# Tuning a minibinder against SixA

The target is the phosphohistidine phosphatase SixA from Pseudoalteromonas: MKKIFIMRHGQASPMCADDANRTLTSSGISEVNVMSEWLATRVSIDAVLVSPYVRAQQTLKLVKKNQKNIKLEQISTDFIPEANSTDSCDFLQALIALHPENNNWLVVAHMPLVSYLVGELCPEQMPIFDTAAIACIEYDDNDGLGELVGLKSLSRI

The starting design is a 93-residue minibinder: HLSEAERRFERHARLARLFIRQLREIVEEYGLNDEEIEALLAQQIERYFDHPAVLRDFARVVRAIAPDLENPEERELAERFVRAVEALGIDVN

Computed backbone of the complex, before any changes:
């Protein structure tokens, strides 16, 4: 039994043409810090997949302040906003299978992709994510299926 | 048996139904008038959508499914959502 945590990046500057370089706002930083502290009380993350977009990278940097056991960090375009969730899920599941020693996985990505990725892993589930929200999945790597066991956000901590 | 395009449409359609139902529930709970509904739509777009091209593709699906929604209030909200996306300068057609 493995755990998969799917996190939407923190609040970022408004939509603009230079989308990949949009940065977290001060409120986005604050909400990620709160969620990062909460995450550290629940789990020691040992592997991360993250979007190359600046707002996702900044989110991960803040999360890493409270995580000391990350052994694998993979940046992938399978987690950008336009990515196909089937491809994102395939990449994640393949990497889990290649690293049986890693048990606690974090994905940092974007809406709506994070909702669809939960749906790929957990049939019949499609939660809507606030910024910095974290979906918690218990994953059986023998059958490739997950159970959504929580969705945490600032309004629900 | 489903093509890649059909699977992508189905994902957007599933999220769209959940999203529109959530909007209807807010409108009903707070008894929102037309001006308050317009403010809600703008807020929800900004809150939940990170990329203009993805928002455009999602809105095209919302427009496509709107006639088939059984609840007439949800049909109206879906149409208003599409207009709110167009008001941002995004071509949904």
């Amino acid at each position: 039994m493995k755990k998969i945590f799917i996190m939407r990046h923190g609040q970022a500057s408004p939509m603009c043409a230079d989308d990949a370089n949009r940065t977290l706002t001060s409120s986005g930083i604050s909400e990620v810090n709160v969620m990062s502290e909460w995450l550290a009380t629940r789990v020691s993350i040992d592997a991360v997949l993250v979007s190359p977009y600046v707002r996702a990278q900044q989110t991960l940097k803040l999360v890493k302040k409270n995580q000391k056991n990350i052994k694998l960090e993979q940046i992938s375009t399978d987690f950008i906003p336009e990515a196909n969730s089937t491809d994102s899920c395939d990449f994640l599941q393949a990497l889990i299978a290649l690293h049986p020693e890693n048990n606690n996985w974090l994905v940092v990505a974007h809406m709506p992709l994070v909702s669809y990725l939960v749906g790929e892993l957990c049939p019949e589930q499609m939660p809507i994510f606030d910024t910095a929200a974290i979906a918690c999945i218990e994953y059986d790597d023998n059958d490739g299926l997950g159970e959504l066991v929580g969705l945490k956000s600032l309004s629900r901590i | 048996h489903l093509s890649e395009a059909e699977r992508r449409f189905e994902r957007h359609a599933r999220l769209a139904r959940l999203f529109i139902r959530q909007l209807r529930e807010i409108v009903e709970e707070y008894g929102l008038n037309d001006e308050e509904i317009e403010a809600l739509l703008a807020q929800q777009i900004e809150r939940y959508f990170d990329h203009p091209a993805v928002l455009r593709d999602f809105a095209r699906v919302v427009r496509a499914i709107a006639p088939d929604l059984e609840n007439p209030e949800e049909r109206e909200l879906a149409e208003r959502f599409v207009r709110a996306v167009e008001a941002l300068g995004i071509d949904v057609n």

The site on SixA includes a basic pocket lined by Arg8, His9, Arg22 and Met111, and a largely hydrophobic surface formed by Tyr116, Met126 and Ile128. The binder lays its first helix on that surface, while the loop between its second and third helices reaches the pocket. Every structure and binding change here comes from computation, not experiment.

## Mutant 1

The starting design is the current lead, and the edit is alanine in place of Arg14, a first-helix residue resting on target Met126. With it, the binder is predicted to grip about as well. Alanine makes no lasting contact, but binder Arg11 reaches Met126, perhaps compensating. The edit is dropped.

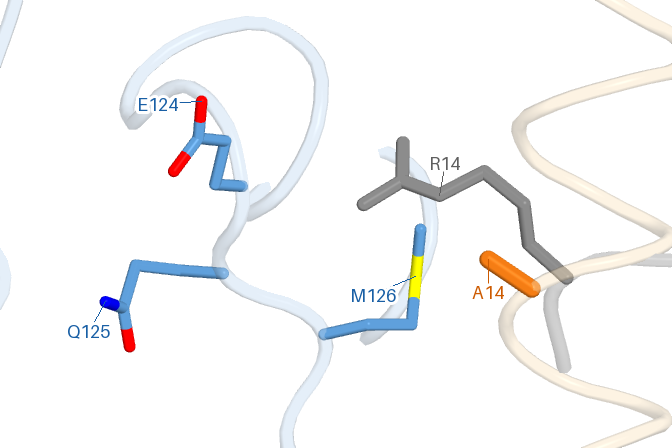
Alanine (new, orange) in place of Arg14 (old, gray), with target Glu124, Gln125 and Met126 in blue. Each close-up shows one of several predicted models, with close polar atoms joined by dashes; some don't hold up in repeat predictions, and the text doesn't count them.

## Mutant 2

Histidine goes in place of Tyr48, which sits on the second helix, touches target Ile128 and Phe129, and hydrogen-bonds to Asp130. The predicted affinity trails that of the current lead. Histidine only leans on Asp130, and binder Arg47 loses its salt bridge there, suggesting that the larger ring fits better. Tyrosine stays.

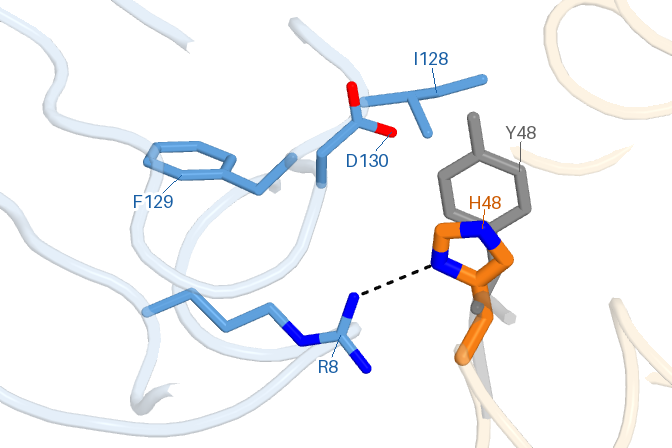
Histidine in place of Tyr48, near target Ile128, Phe129 and Asp130.

## Mutant 3

Proline goes in place of Leu15, a first-helix residue lying against target Tyr116 and Met126. What this produces in the model is essentially unaltered binding. Proline usually strains a helix, but here it keeps both contacts, which may be why it is tolerated. Leucine stays.

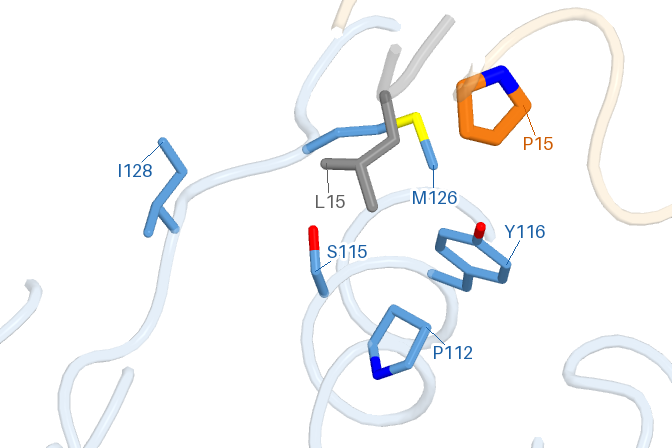
Proline in place of Leu15, near target Tyr116, Met126 and Ile128.

## Mutant 4

Arginine goes in place of Phe49, a loop residue that grazes target Arg8 and Met15. If it is introduced, the predicted verdict is severe impairment. The binder can no longer be placed reliably, so there are no contacts to read. Phenylalanine, which stays, may brace the loop, or the basic pocket may repel arginine.

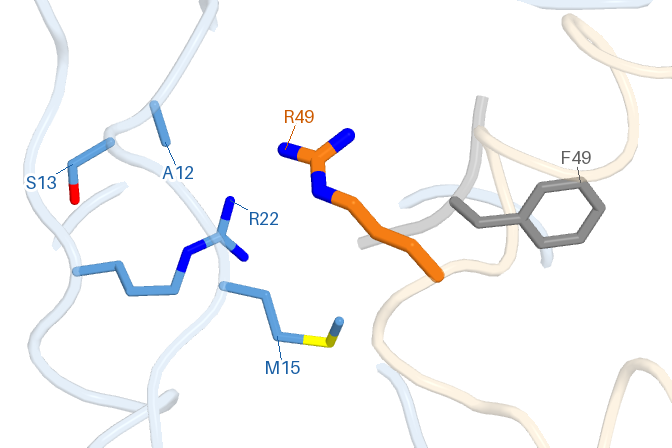
Arginine in place of Phe49, with target Met15 and Arg22.

## Mutant 5

Glutamate goes in place of Arg14, which touches target Met126. With this edit, the binder is predicted to grip better, and it becomes the current lead. Glutamate rests on the same methionine, so the contacts do not explain the gain.

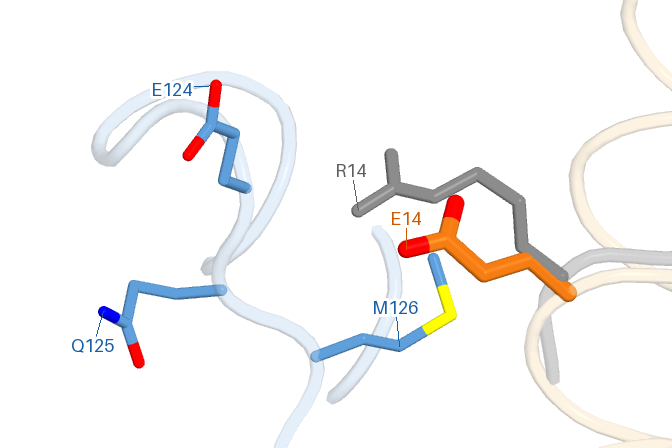
Glutamate in place of Arg14, near target Glu124, Gln125 and Met126.

## Mutant 6

This mutant has asparagine in place of His51 and proline in place of Ala53. The loop histidine touches target Asp19 and Pro81 and hydrogen-bonds to Glu82; the alanine, early in the third helix, has no regular partner. The computed affinity exceeds that of the current lead, and both edits carry forward.

Asn51 hydrogen-bonds to target Asp19, Pro53 settles against Glu82, and binder Asp50 gains a salt bridge to target Arg55. Proline may also stiffen the helix's first turn, but neither edit can be credited alone.

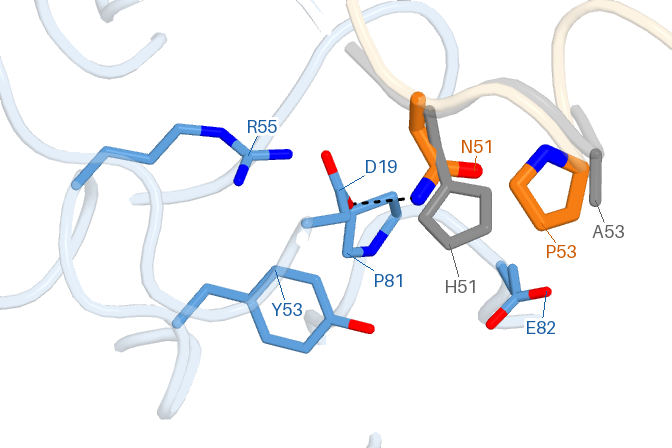
Asparagine in place of His51 and proline in place of Ala53, near target Asp19, Pro81 and Glu82.

## Mutant 7

Isoleucine goes in place of Glu14, and arginine in place of Leu15. Both old residues touch target Met126, and the leucine also meets Tyr116 and Ile128. What the pair produces is much weaker predicted binding, and both are dropped.

Ile14 loses touch with the target, while Arg15 keeps Tyr116 and Met126 but misses Ile128. A charge on this greasy surface is plausibly costly, though losing the glutamate may matter too.

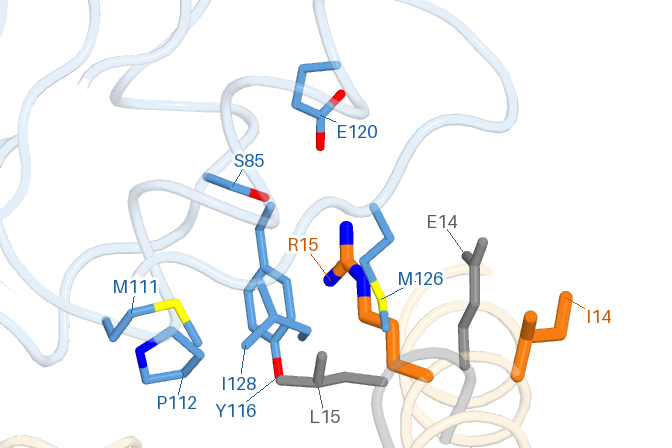
Isoleucine in place of Glu14 and arginine in place of Leu15, near target Tyr116, Met126 and Ile128.

## Mutant 8

Valine goes in place of Leu15, which spans target Tyr116, Met126 and Ile128. The computed verdict for binding is impairment, so leucine stays. Valine trades Ile128 for Ser115, and binder Arg11 and His12 each lose an interaction with target Tyr116. Since proline is tolerated here, a shift in how the helix sits seems a likelier cause than size alone.

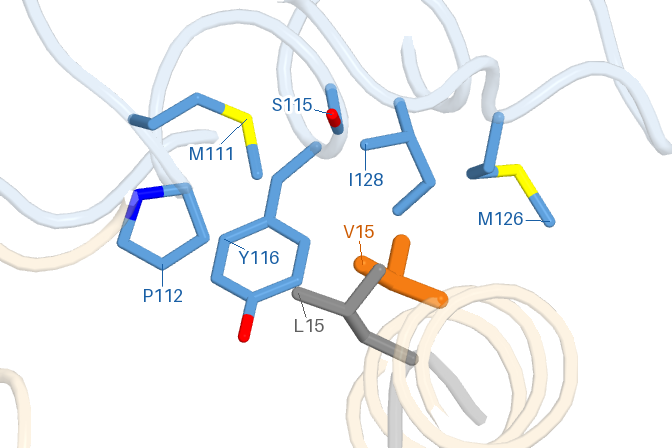
Valine in place of Leu15, near target Ser115, Tyr116, Met126 and Ile128.

## Mutant 9

Arginine returns in place of Glu14, against target Met126, together with histidine in place of Tyr48, against target Ile128, Phe129 and Asp130. With these edits, the binder is predicted to grip far worse.

Arg14 and His48 hydrogen-bond to the target's backbone at Glu124 and Phe129 respectively, but tyrosine's bond to Asp130 is gone. Each residue is the poorer choice in its single comparison, so both probably contribute. Neither is kept.

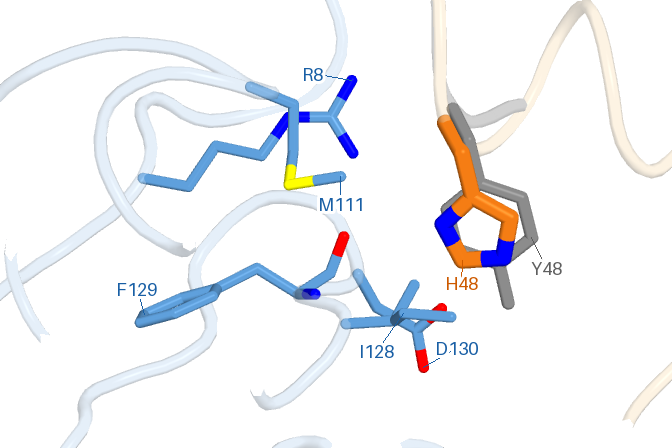
Histidine in place of Tyr48, near target Met111, Ile128, Phe129 and Asp130.

## Mutant 10

Serine goes in place of Asn51, which hydrogen-bonds to target Asp19 and touches Pro81. The expected affinity roughly equals that of the current lead. Serine keeps both interactions and adds a hydrogen bond to Glu82, so either small polar residue seems to serve. Asparagine stays.

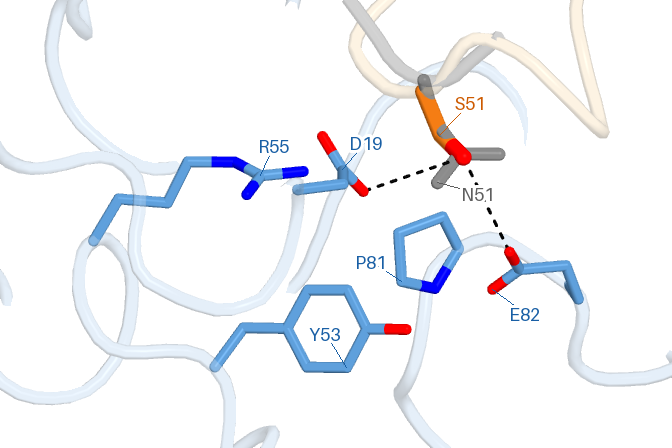
Serine in place of Asn51, near target Asp19, Pro81 and Glu82.

## Mutant 11

Arginine goes in place of Ile37, a second-helix residue away from the target. What this produces is tighter predicted binding, and the mutant becomes the current lead. Arginine does not reach the target either. Binder Asp50 exchanges some pocket contacts, but similar shifts bring no gain in mutant 10, so the cause is unclear.

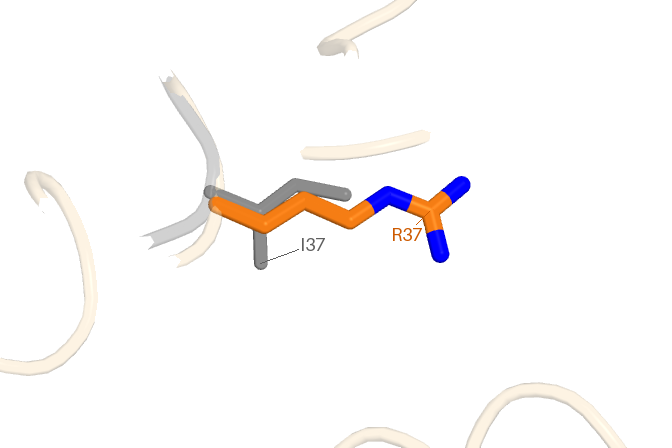
Arginine in place of Ile37, with no target residue close enough to draw.

## Mutant 12

Methionine goes in place of Ile45, a second-helix residue that brushes target Met15. If it is introduced, the modelled verdict is a large loss of binding. Methionine brushes the same residue, but binder Asp50 loses backbone hydrogen bonds to target Arg55 and Met111. Isoleucine, which stays, may help position the loop.

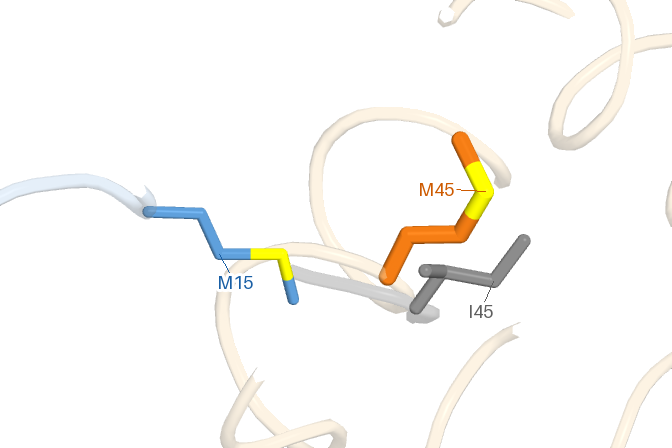
Methionine in place of Ile45, near target Met15.

## Mutant 13

Serine goes in place of Arg11, which reaches from the first helix to target Tyr116 and forms a salt bridge with Glu120. With serine, the binder is expected to grip about the same. The new side chain only skims Tyr116 and Met126, suggesting that the salt bridge adds little. The edit is dropped.

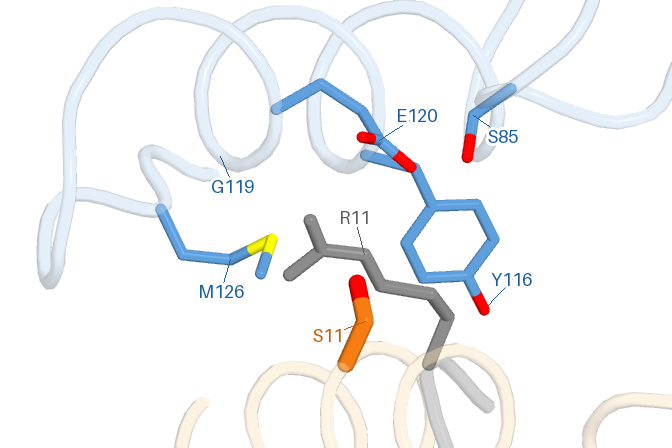
Serine in place of Arg11, near target Tyr116, Glu120 and Met126.

## Mutant 14

Tryptophan goes in place of Val54, a third-helix residue nestled against target Pro81, Glu82 and Pro112. The predicted affinity falls short of the current lead's. Tryptophan touches Met111 and Pro112 but gives up Pro81 and Glu82, probably because it is too bulky for that niche. Valine stays.

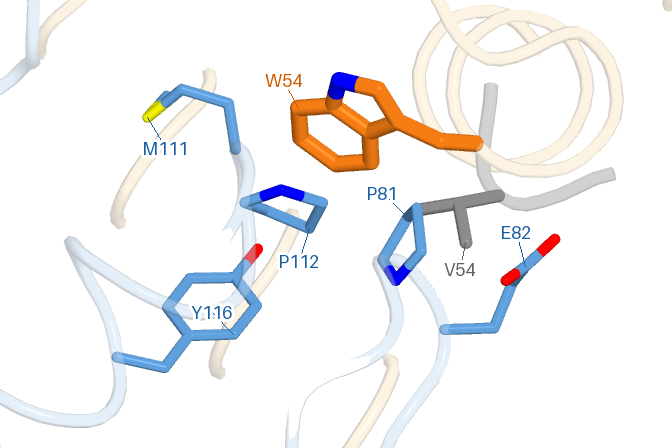
Tryptophan in place of Val54, near target Pro81, Glu82, Met111 and Pro112.

## Mutant 15

Alanine goes in place of Leu18, a first-helix residue in only glancing contact with target Met126 and Ile128. What results is practically unaltered binding in the model. Alanine grazes the same pair, so leucine's bulk appears to contribute little. The current lead stands.

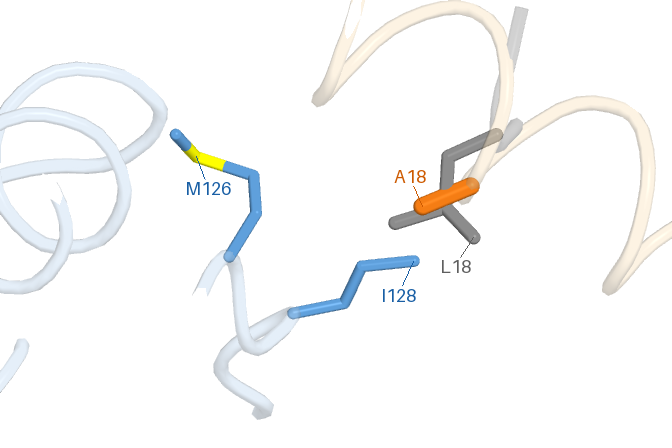
Alanine in place of Leu18, near target Met126 and Ile128.

## Mutant 16

Serine goes in place of Asp50. This loop residue forms a salt bridge with target Arg8, hydrogen-bonds to His9 and the backbone of Met111, and engages Arg22 and Arg55 through its own backbone. The predicted verdict for binding is impairment.

Serine manages only a hydrogen bond to Arg22, presumably lacking the charge and reach to satisfy the basic pocket. Aspartate stays.

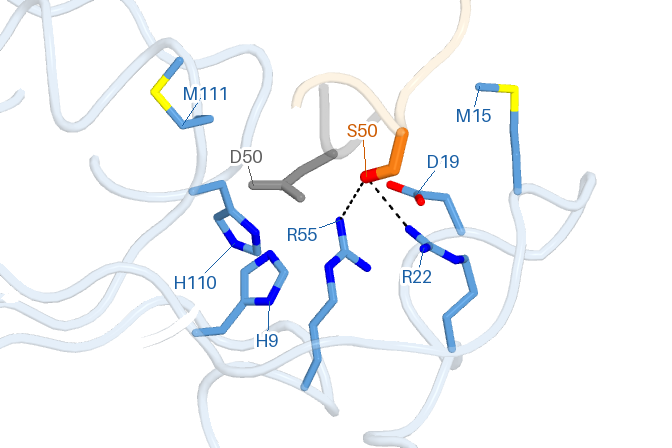
Serine in place of Asp50, near target His9, Arg22, Arg55 and Met111.

## Mutant 17

Arginine goes in place of Glu4, a first-helix residue close to the like charge of target Asp87. With this edit, the binder's predicted grip is about the same. Arginine forms a salt bridge with Asp87 and a backbone hydrogen bond to Asn84, but water may blunt such pairings at the rim. The edit is dropped.

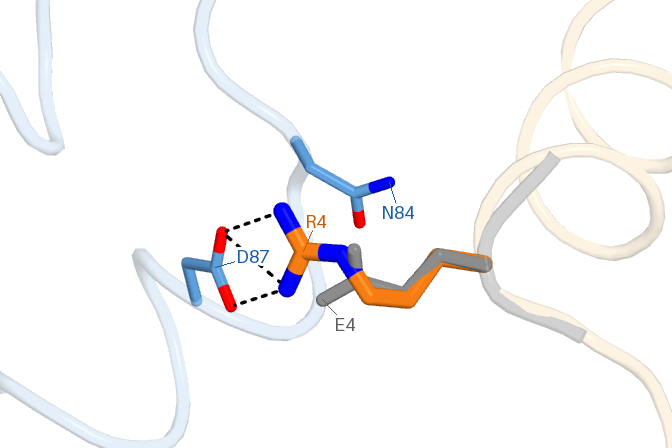
Arginine in place of Glu4, near target Asn84 and Asp87.

## What SixA wants from a binder

The best design is mutant 11, predicted to bind far better than the start. It carries glutamate in place of Arg14, arginine in place of Ile37, asparagine in place of His51 and proline in place of Ala53.

Its sequence is: HLSEAERRFERHAELARLFIRQLREIVEEYGLNDEEREALLAQQIERYFDNPPVLRDFARVVRAIAPDLENPEERELAERFVRAVEALGIDVN

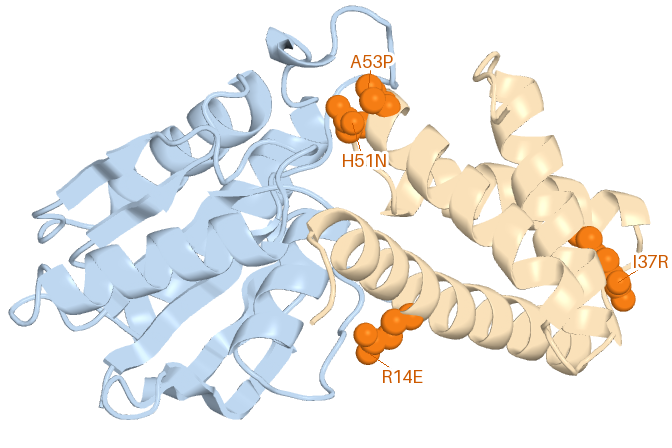
The final complex, with the target pale blue, the binder pale orange and the changed side chains as orange spheres.

The predictions favor an interface built around the binder's loop: aspartate at 50 for the target's basic pocket, tyrosine at 48 to cover target Ile128 and Phe129 while bonding to Asp130, and a compact valine at 54. They also favor a small polar residue at 51 together with proline at 53.

On the first helix, leucine at 15 suits the target's hydrophobic surface, while positions 4, 11 and 18 tolerate the edits tried. Glutamate at 14 and, on the second helix, arginine at 37 improve predicted binding for reasons the contacts leave open.

The predictions argue against histidine at 48, serine at 50, tryptophan at 54, and valine or possibly arginine at 15. They also favor keeping binder Ile45 and Phe49, which hardly meet the target but whose replacements are among the costliest edits.